The target was a DUF4265 domain-containing protein from Corynebacterium. Its site combined several strands with neighboring loops, a largely hydrophobic surface interspersed with charged side chains.

Target sequence: MQPTTTIVTRTPLPGVENEELAAHDLGGGHFVIASVPFLDTSINVGDIVECVKVGGQFHVNRKVVSGGAETVRILIQSPEPTDIPETLLAFGCRVEVGPGGMLGASISADAPSEGIREWLEGLQAQGIISLA

The starting design, a 70-residue minibinder: STVRANVDIDASIDHLESLPNPKFREKGRRFRKFYENNVLSPKERYDFVAILIFTLLLAYKDQQEAARRQ

Predicted complex (target, then binder):
């Protein structure tokens, strides 16, 4: 396991101005995003960002390189689907539990993103989940 | 846990209540009524915050869709 540094990014959500993420320090103020961004919709796991240090914390300044991943945020609204995290993991997604137990999934550039999205959208249409 | 957000509950609800889409204004009013009329356990507060955050994400998505149509 590689050690991580906590970095701070801005979110587009009023009332939730900042989000803390884990990242791998590359040196020179550059970091690889290592945790699912739940609230900052502009960056993804595996992206390289440039940070500046403000008040003892690294703050994301800009995205330098896209890693090609996509992020989905999932709120389970049914008491019954029990296999969603397992299925996402089987597709090779990184799956994390965020605020209030919502799921965040990172879909790598190598994963079958169209199939995953179609499956999730079907669940949303059935009222089992909400997607953001 | 590596994912963390500092949530200002009152500001978040204020924002929802200010939106042009009446669906989200109504959701904001419901969040405020619930929050003001209940003493939440730590777990209930955590769950409340999750639903509030997710509603903010949905509202942002709705705003992005509306802006793209302009």
């Amino acid at each position: 396991m590689q050690p991580t540094t906590t970095i701070v990014t801005r979110t587009p959500l009023p009332g939730v101005e900042n989000e803390e993420l884990a990242a791998h320090d590359l040196g020179g103020g550059h970091f690889v995003i290592a945790s699912v961004p739940f609230l900052d919709t502009s960056i993804n796991v595996g992206d390289i960002v440039e940070c500046v240090k403000v008040g003892g914390q690294f703050h994301v300044n800009r995205k330098v390189v896209s890693g090609g991943a996509e992020t989905v945020r999932i709120l389970i609204q049914s008491p019954e689907p029990t296999d969603i995290p397992e299925t996402l993991l089987a597709f090779g997604c990184r799956v994390e539990v965020g605020p209030g137990g919502m799921l965040g999934a990172s879909i790598s550039a190598d994963a079958p993103s169209e199939g995953i999205r179609e499956w999730l959208e079907g669940l949303q249409a059935q009222g089992i989940i909400s997607l953001a | 846990s590596t994912v963390r957000a500092n949530v200002d509950i009152d500001a978040s609800i204020d924002h929802l209540e200010s939106l042009p889409n009446p669906k989200f204004r109504e959701k904001g009013r419901r969040f405020r009524k619930f929050y003001e009329n209940n003493v939440l356990s730590p777990k209930e507060r955590y769950d409340f915050v999750a639903i509030l955050i997710f509603t903010l994400l949905l509202a942002y998505k709705d705003q992005q869709e509306a802006a793209r149509r302009q």

All structures and binding outcomes described here came from computation, not experiment. The binder met the target through its N-terminal loop and its first and third helices.

Trial 1 made R4K+D8M in the binder's loop, where Arg4 and Asp8 formed backbone hydrogen bonds with the target's Glu20 and Gly15, respectively. The pair was expected to leave binding about as it was, and was not kept. Met8 retained its bond, which needed no particular side chain, while Lys4 lost its bond but still lay against Glu20.

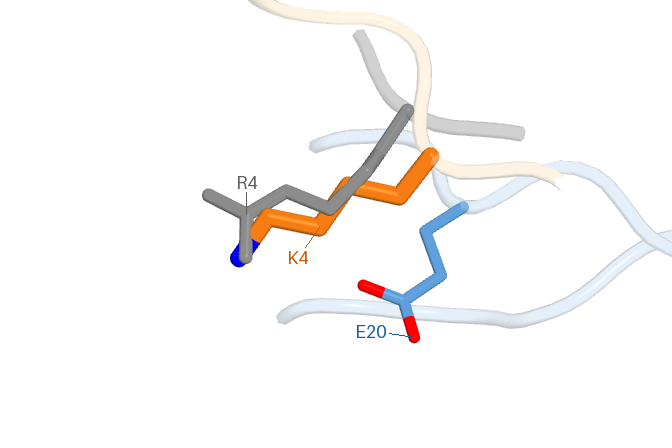
R4K beside target Glu20, with the old side chain gray, the new one orange and target residues blue. Each close-up shows one of several predicted models, with close polar atoms joined by dashes; the text follows the consensus of the predictions, so the two can differ.

Trial 2 placed S12Y in the first helix, where serine grazed the target's Pro14, Gly15 and Val16. According to the model, it likely diminished binding greatly. No reliable pose emerged; perhaps the ring found no room so near the target's loop.

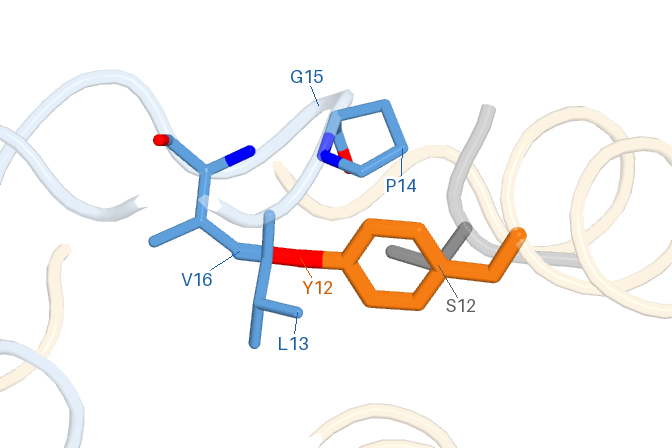
S12Y beside target Leu13, Pro14, Gly15 and Val16.

Trial 3 made F54M+L57F in the third helix. Phe54 had covered a broad target patch including Leu75, Met102 and Ala132, while Leu57 touched the target's Leu13, Leu39, Arg73 and Ala132. Against the running best, predicted binding was judged far worse. The complex could not be modelled with confidence, and neither substitution could be blamed alone.

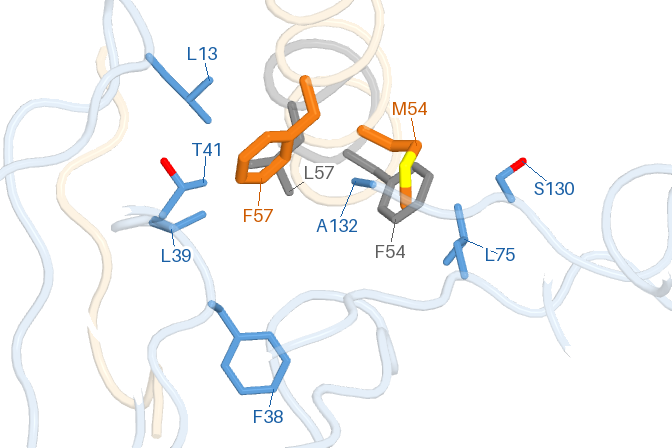
F54M+L57F among target Leu13, Leu39, Leu75 and Ala132.

Trial 4, A50L+F54N, replaced the same phenylalanine along with Ala50, which rested on the target's Pro99 and Gly100. The pair was expected to weaken binding severely, and gave no dependable pose. Crowding by leucine, a polar amide on a hydrophobic patch, or both might have been responsible.

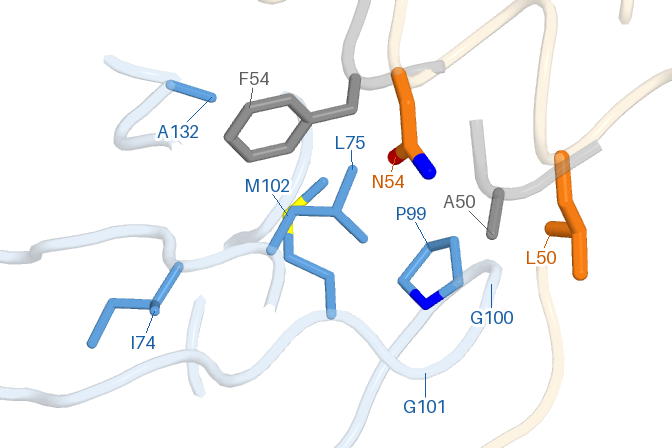
A50L+F54N near target Leu75, Pro99, Gly100 and Met102.

Trial 5 made T2S at a loop position with no consistent target contact. The model indicated that it likely enhanced binding, and the variant became the running best. Ser2 only brushed the target's Val97, too little to explain the gain.

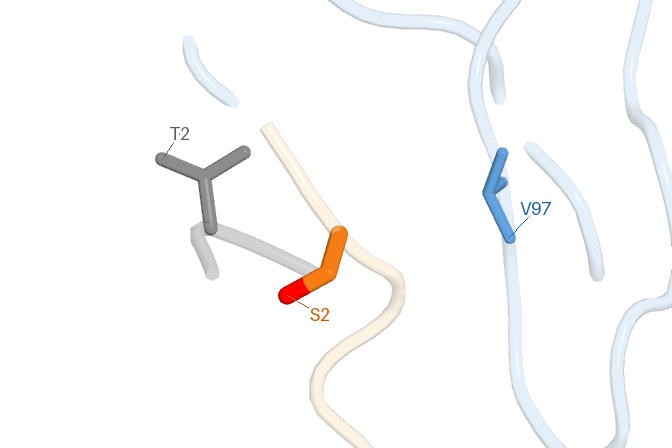
T2S near target Val97, with the old binder laid onto the new pose.

Trial 6, D8N+F54A, altered the aspartate bonded to the target's Gly15 and the phenylalanine spread across its strands. Predicted binding was judged about equivalent, so the running best stood. Asn8 preserved the backbone bond, and Ala54 reached only the target's Leu75. The binder's Ile53 and Leu57 picked up target Pro99 and Met102, respectively, possibly compensating for the missing ring.

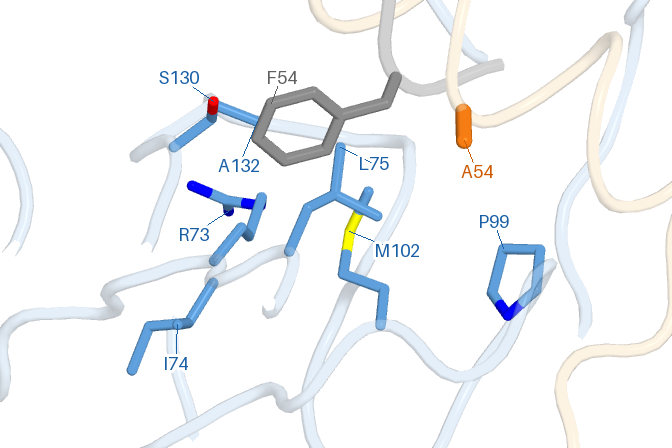
F54A facing target Arg73, Leu75, Met102 and Ala132.

Trial 7 made A5L+Y46T. Ala5 in the loop had skimmed the target's Val16, Asn18 and Leu39, and Tyr46 in the third helix had leaned on its Pro99. Binding was expected to stay much the same, and the pair was set aside. Leu5 took up the proline contact that Thr46 gave up, so the changes may have offset each other.

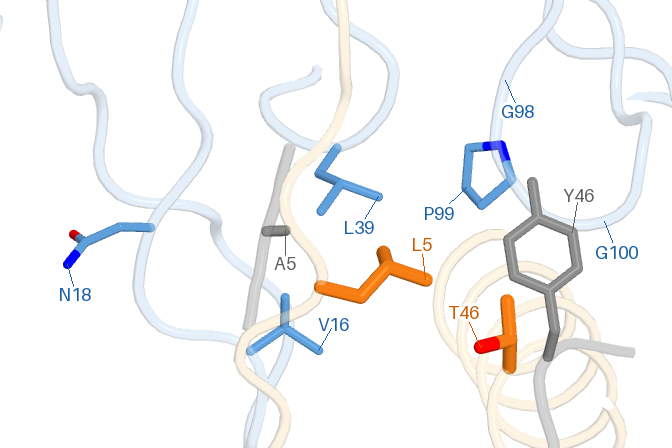
A5L+Y46T near target Val16, Asn18, Leu39 and Pro99.

Trial 8 made L57Y, where leucine nestled among the target's Leu13, Leu39 and Arg73. By the model's account, it likely diminished binding sharply. No trustworthy pose remained. The space was probably too tight for an aromatic ring, which could also explain the result of F54M+L57F.

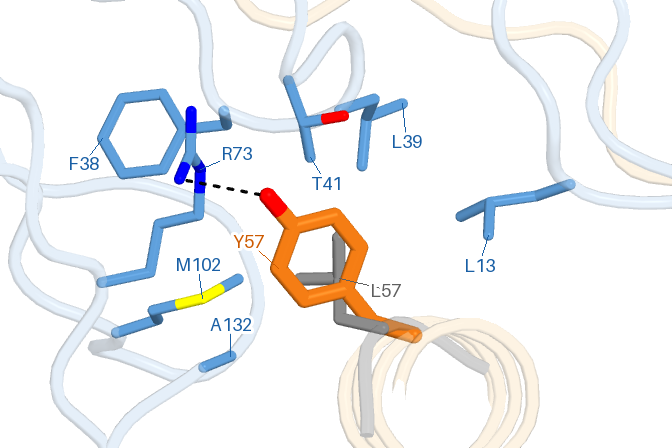
L57Y among target Leu13, Leu39, Arg73 and Ala132.

Trial 9 made V3L in the loop, where valine sat against the target's Phe38, Leu39 and Pro99. Its computed binding was judged far better, and it became the running best. Leu3 kept those partners and added the target's Met102, while the binder's Ser2 settled against Phe38. The longer side chain plausibly filled this hydrophobic hollow more completely.

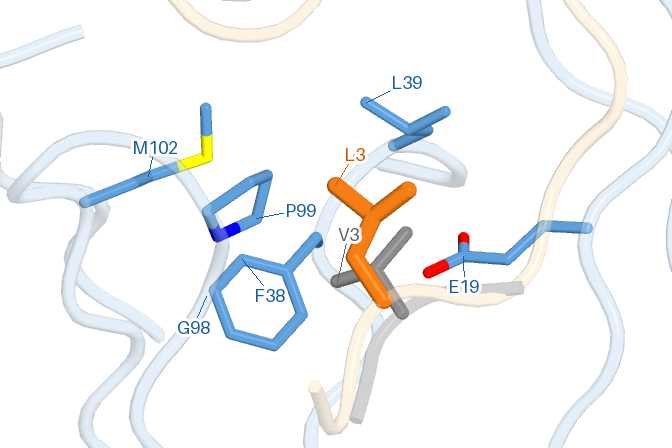
V3L among target Phe38, Leu39, Pro99 and Met102.

Trial 10, L3R, replaced that leucine in the same hollow. It was expected to weaken binding greatly. Arg3 lost the hydrophobic contacts and merely grazed the target's Glu20, from which the binder's Arg4 came away. The cost of burying a charge probably displaced the loop, and new hydrogen bonds elsewhere did not make up for it.

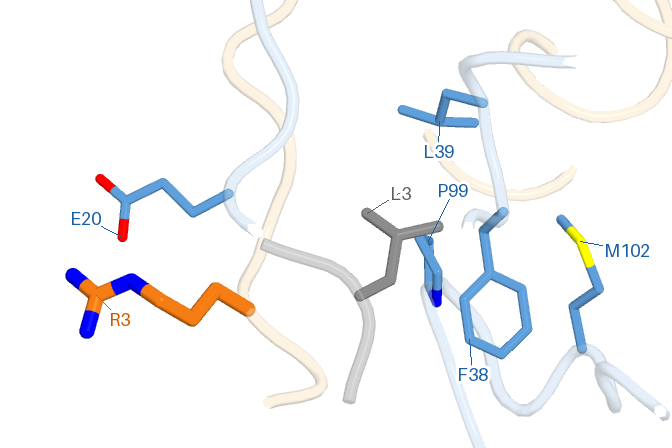
L3R with target Glu20, Phe38, Leu39, Pro99 and Met102.

Trial 11 made I53L at a third-helix position touching the target's Leu39. The model suggested little effect on binding, and it was not retained. Leu53 reached the target's Val16 as well, but the binder's Ser2 left target Phe38, apparently an even exchange.

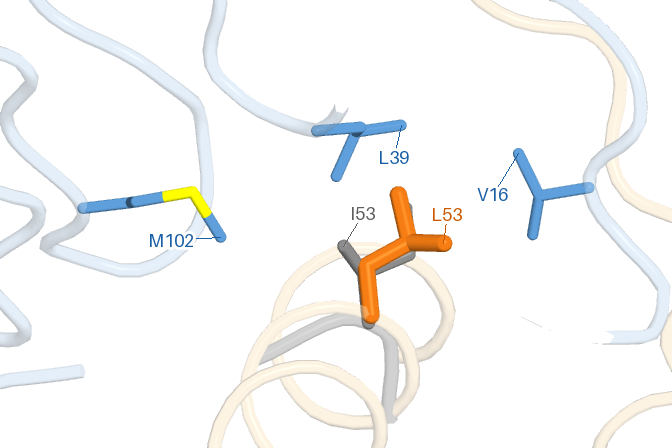
I53L near target Val16, Leu39 and Met102.

Trial 12 made L56W one turn along, where leucine touched the target's Leu13. Compared with the running best, predicted binding was judged far worse. Trp56 spread over target Pro12, Leu13 and Leu39, but the binder's Leu57 and Tyr60 both lost hold of Leu13. The bulky indole seemed to gain its contacts at its neighbors' expense.

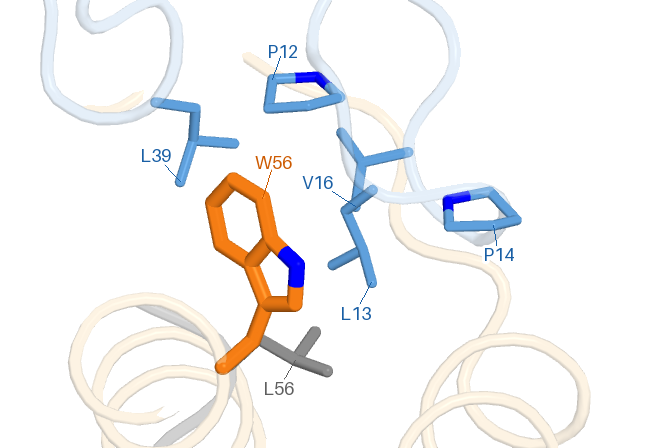
L56W beside target Pro12, Leu13 and Leu39.

Trial 13 made R4N. In the running best, Arg4 held the target's Glu20 through a salt bridge as well as the backbone bond. The substitution was expected to weaken binding. Asn4 kept the backbone bond but traded the salt bridge for a hydrogen bond. Since lysine had been tolerated in trial 1, positive charge probably mattered here.

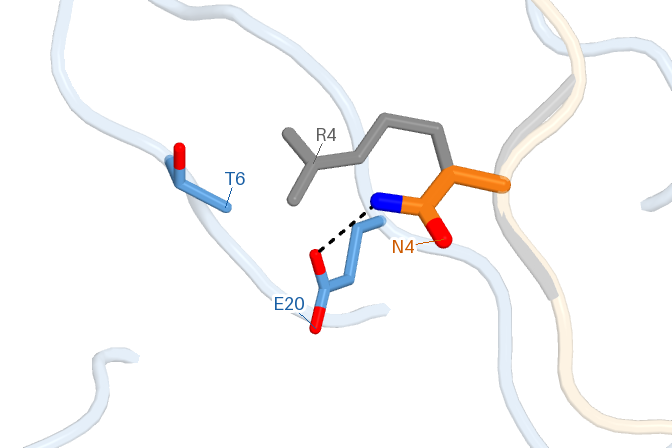
R4N beside target Thr6 and Glu20.

Trial 14 made A50G+I53V, at residues resting on the target's Pro99 and Leu39, respectively. From what the model showed, the pair likely enhanced binding, and it was carried forward. Val53 kept its contact, Gly50 lightly touched target Pro99 and Met102, and the binder's Asp47 gained a hydrogen bond to the backbone of target Gly100. Smaller residues may have let the helix settle closer, though neither substitution was tested alone.

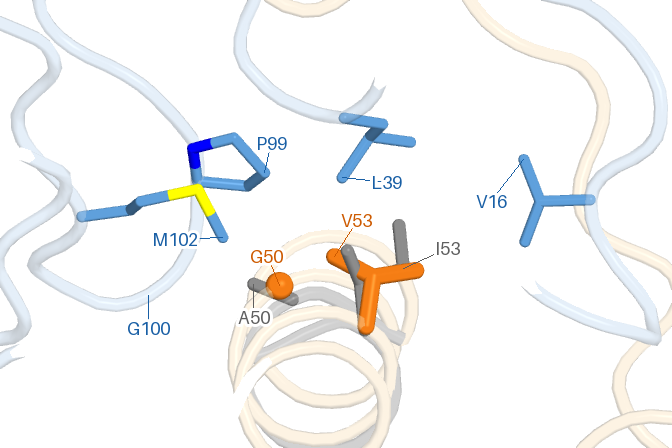
A50G+I53V near target Leu39, Pro99, Gly100 and Met102.

Trial 15 made H15Y in the first helix, where histidine lay on the target's Pro14. Modelled binding was judged roughly equivalent, leaving the running best unchanged. Tyr15 met the same proline, suggesting that either ring could serve.

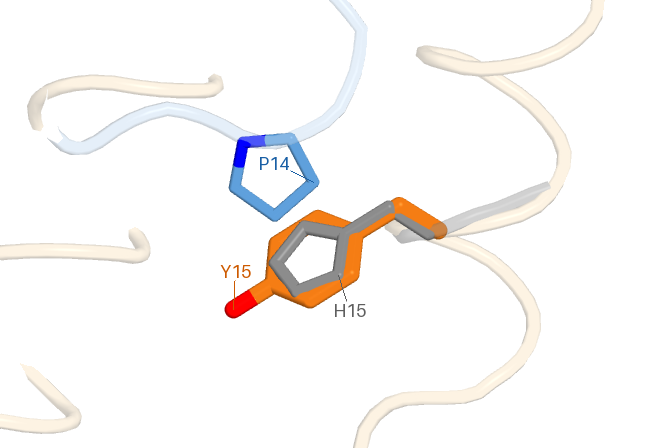
H15Y beside target Pro14.

Trial 16, H15I+L57I, changed that histidine and the leucine lodged among the target's Leu13, Leu39, Arg73 and Ala132. The pair was expected to weaken binding. Ile15 still touched target Pro14, but Ile57 lost Leu13, and the binder's Ser2 lost a hydrogen bond to the backbone of target Val97. Branching nearer the backbone may have suited position 57 less well, although the two effects were not separated.

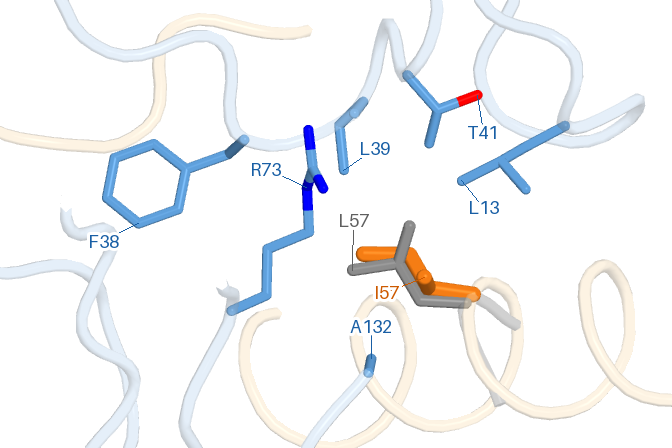
L57I among target Leu13, Leu39, Arg73 and Ala132.

The best design overall came from trial 14. It carried T2S+V3L+A50G+I53V and was predicted to bind far better than the start, with a confidently modelled interface.

Final sequence: SSLRANVDIDASIDHLESLPNPKFREKGRRFRKFYENNVLSPKERYDFVGILVFTLLLAYKDQQEAARRQ

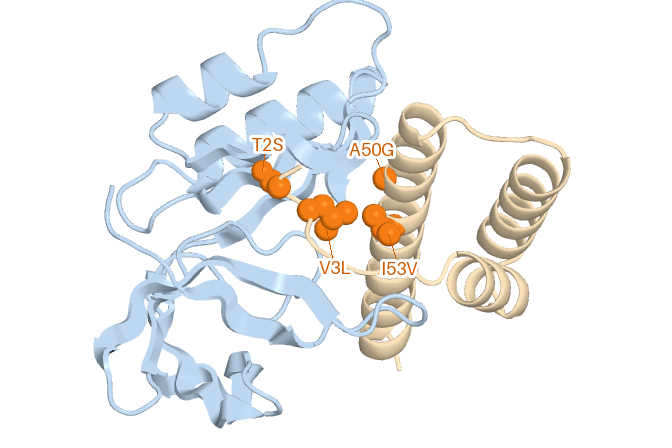
The whole final complex, with the target pale blue, the binder pale orange and side chains that differ from the start as orange spheres.

In the binder's loop, the predictions favored leucine at position 3, facing the target's Phe38, Leu39 and Pro99, flanked by serine at 2 and a positive residue at 4 opposite target Glu20. Position 8 bonded through its backbone and accepted different side chains. In the third helix they favored leucines at 56 and 57 against the target's Leu13, and the small pair Gly50 and Val53. The binder's Phe54, despite its broad contacts, could give way to alanine in one paired substitution, and position 15 took either histidine or tyrosine. The changes to avoid were arginine at 3, loss of the charge at 4, and large aromatic side chains at 12, 56 or 57.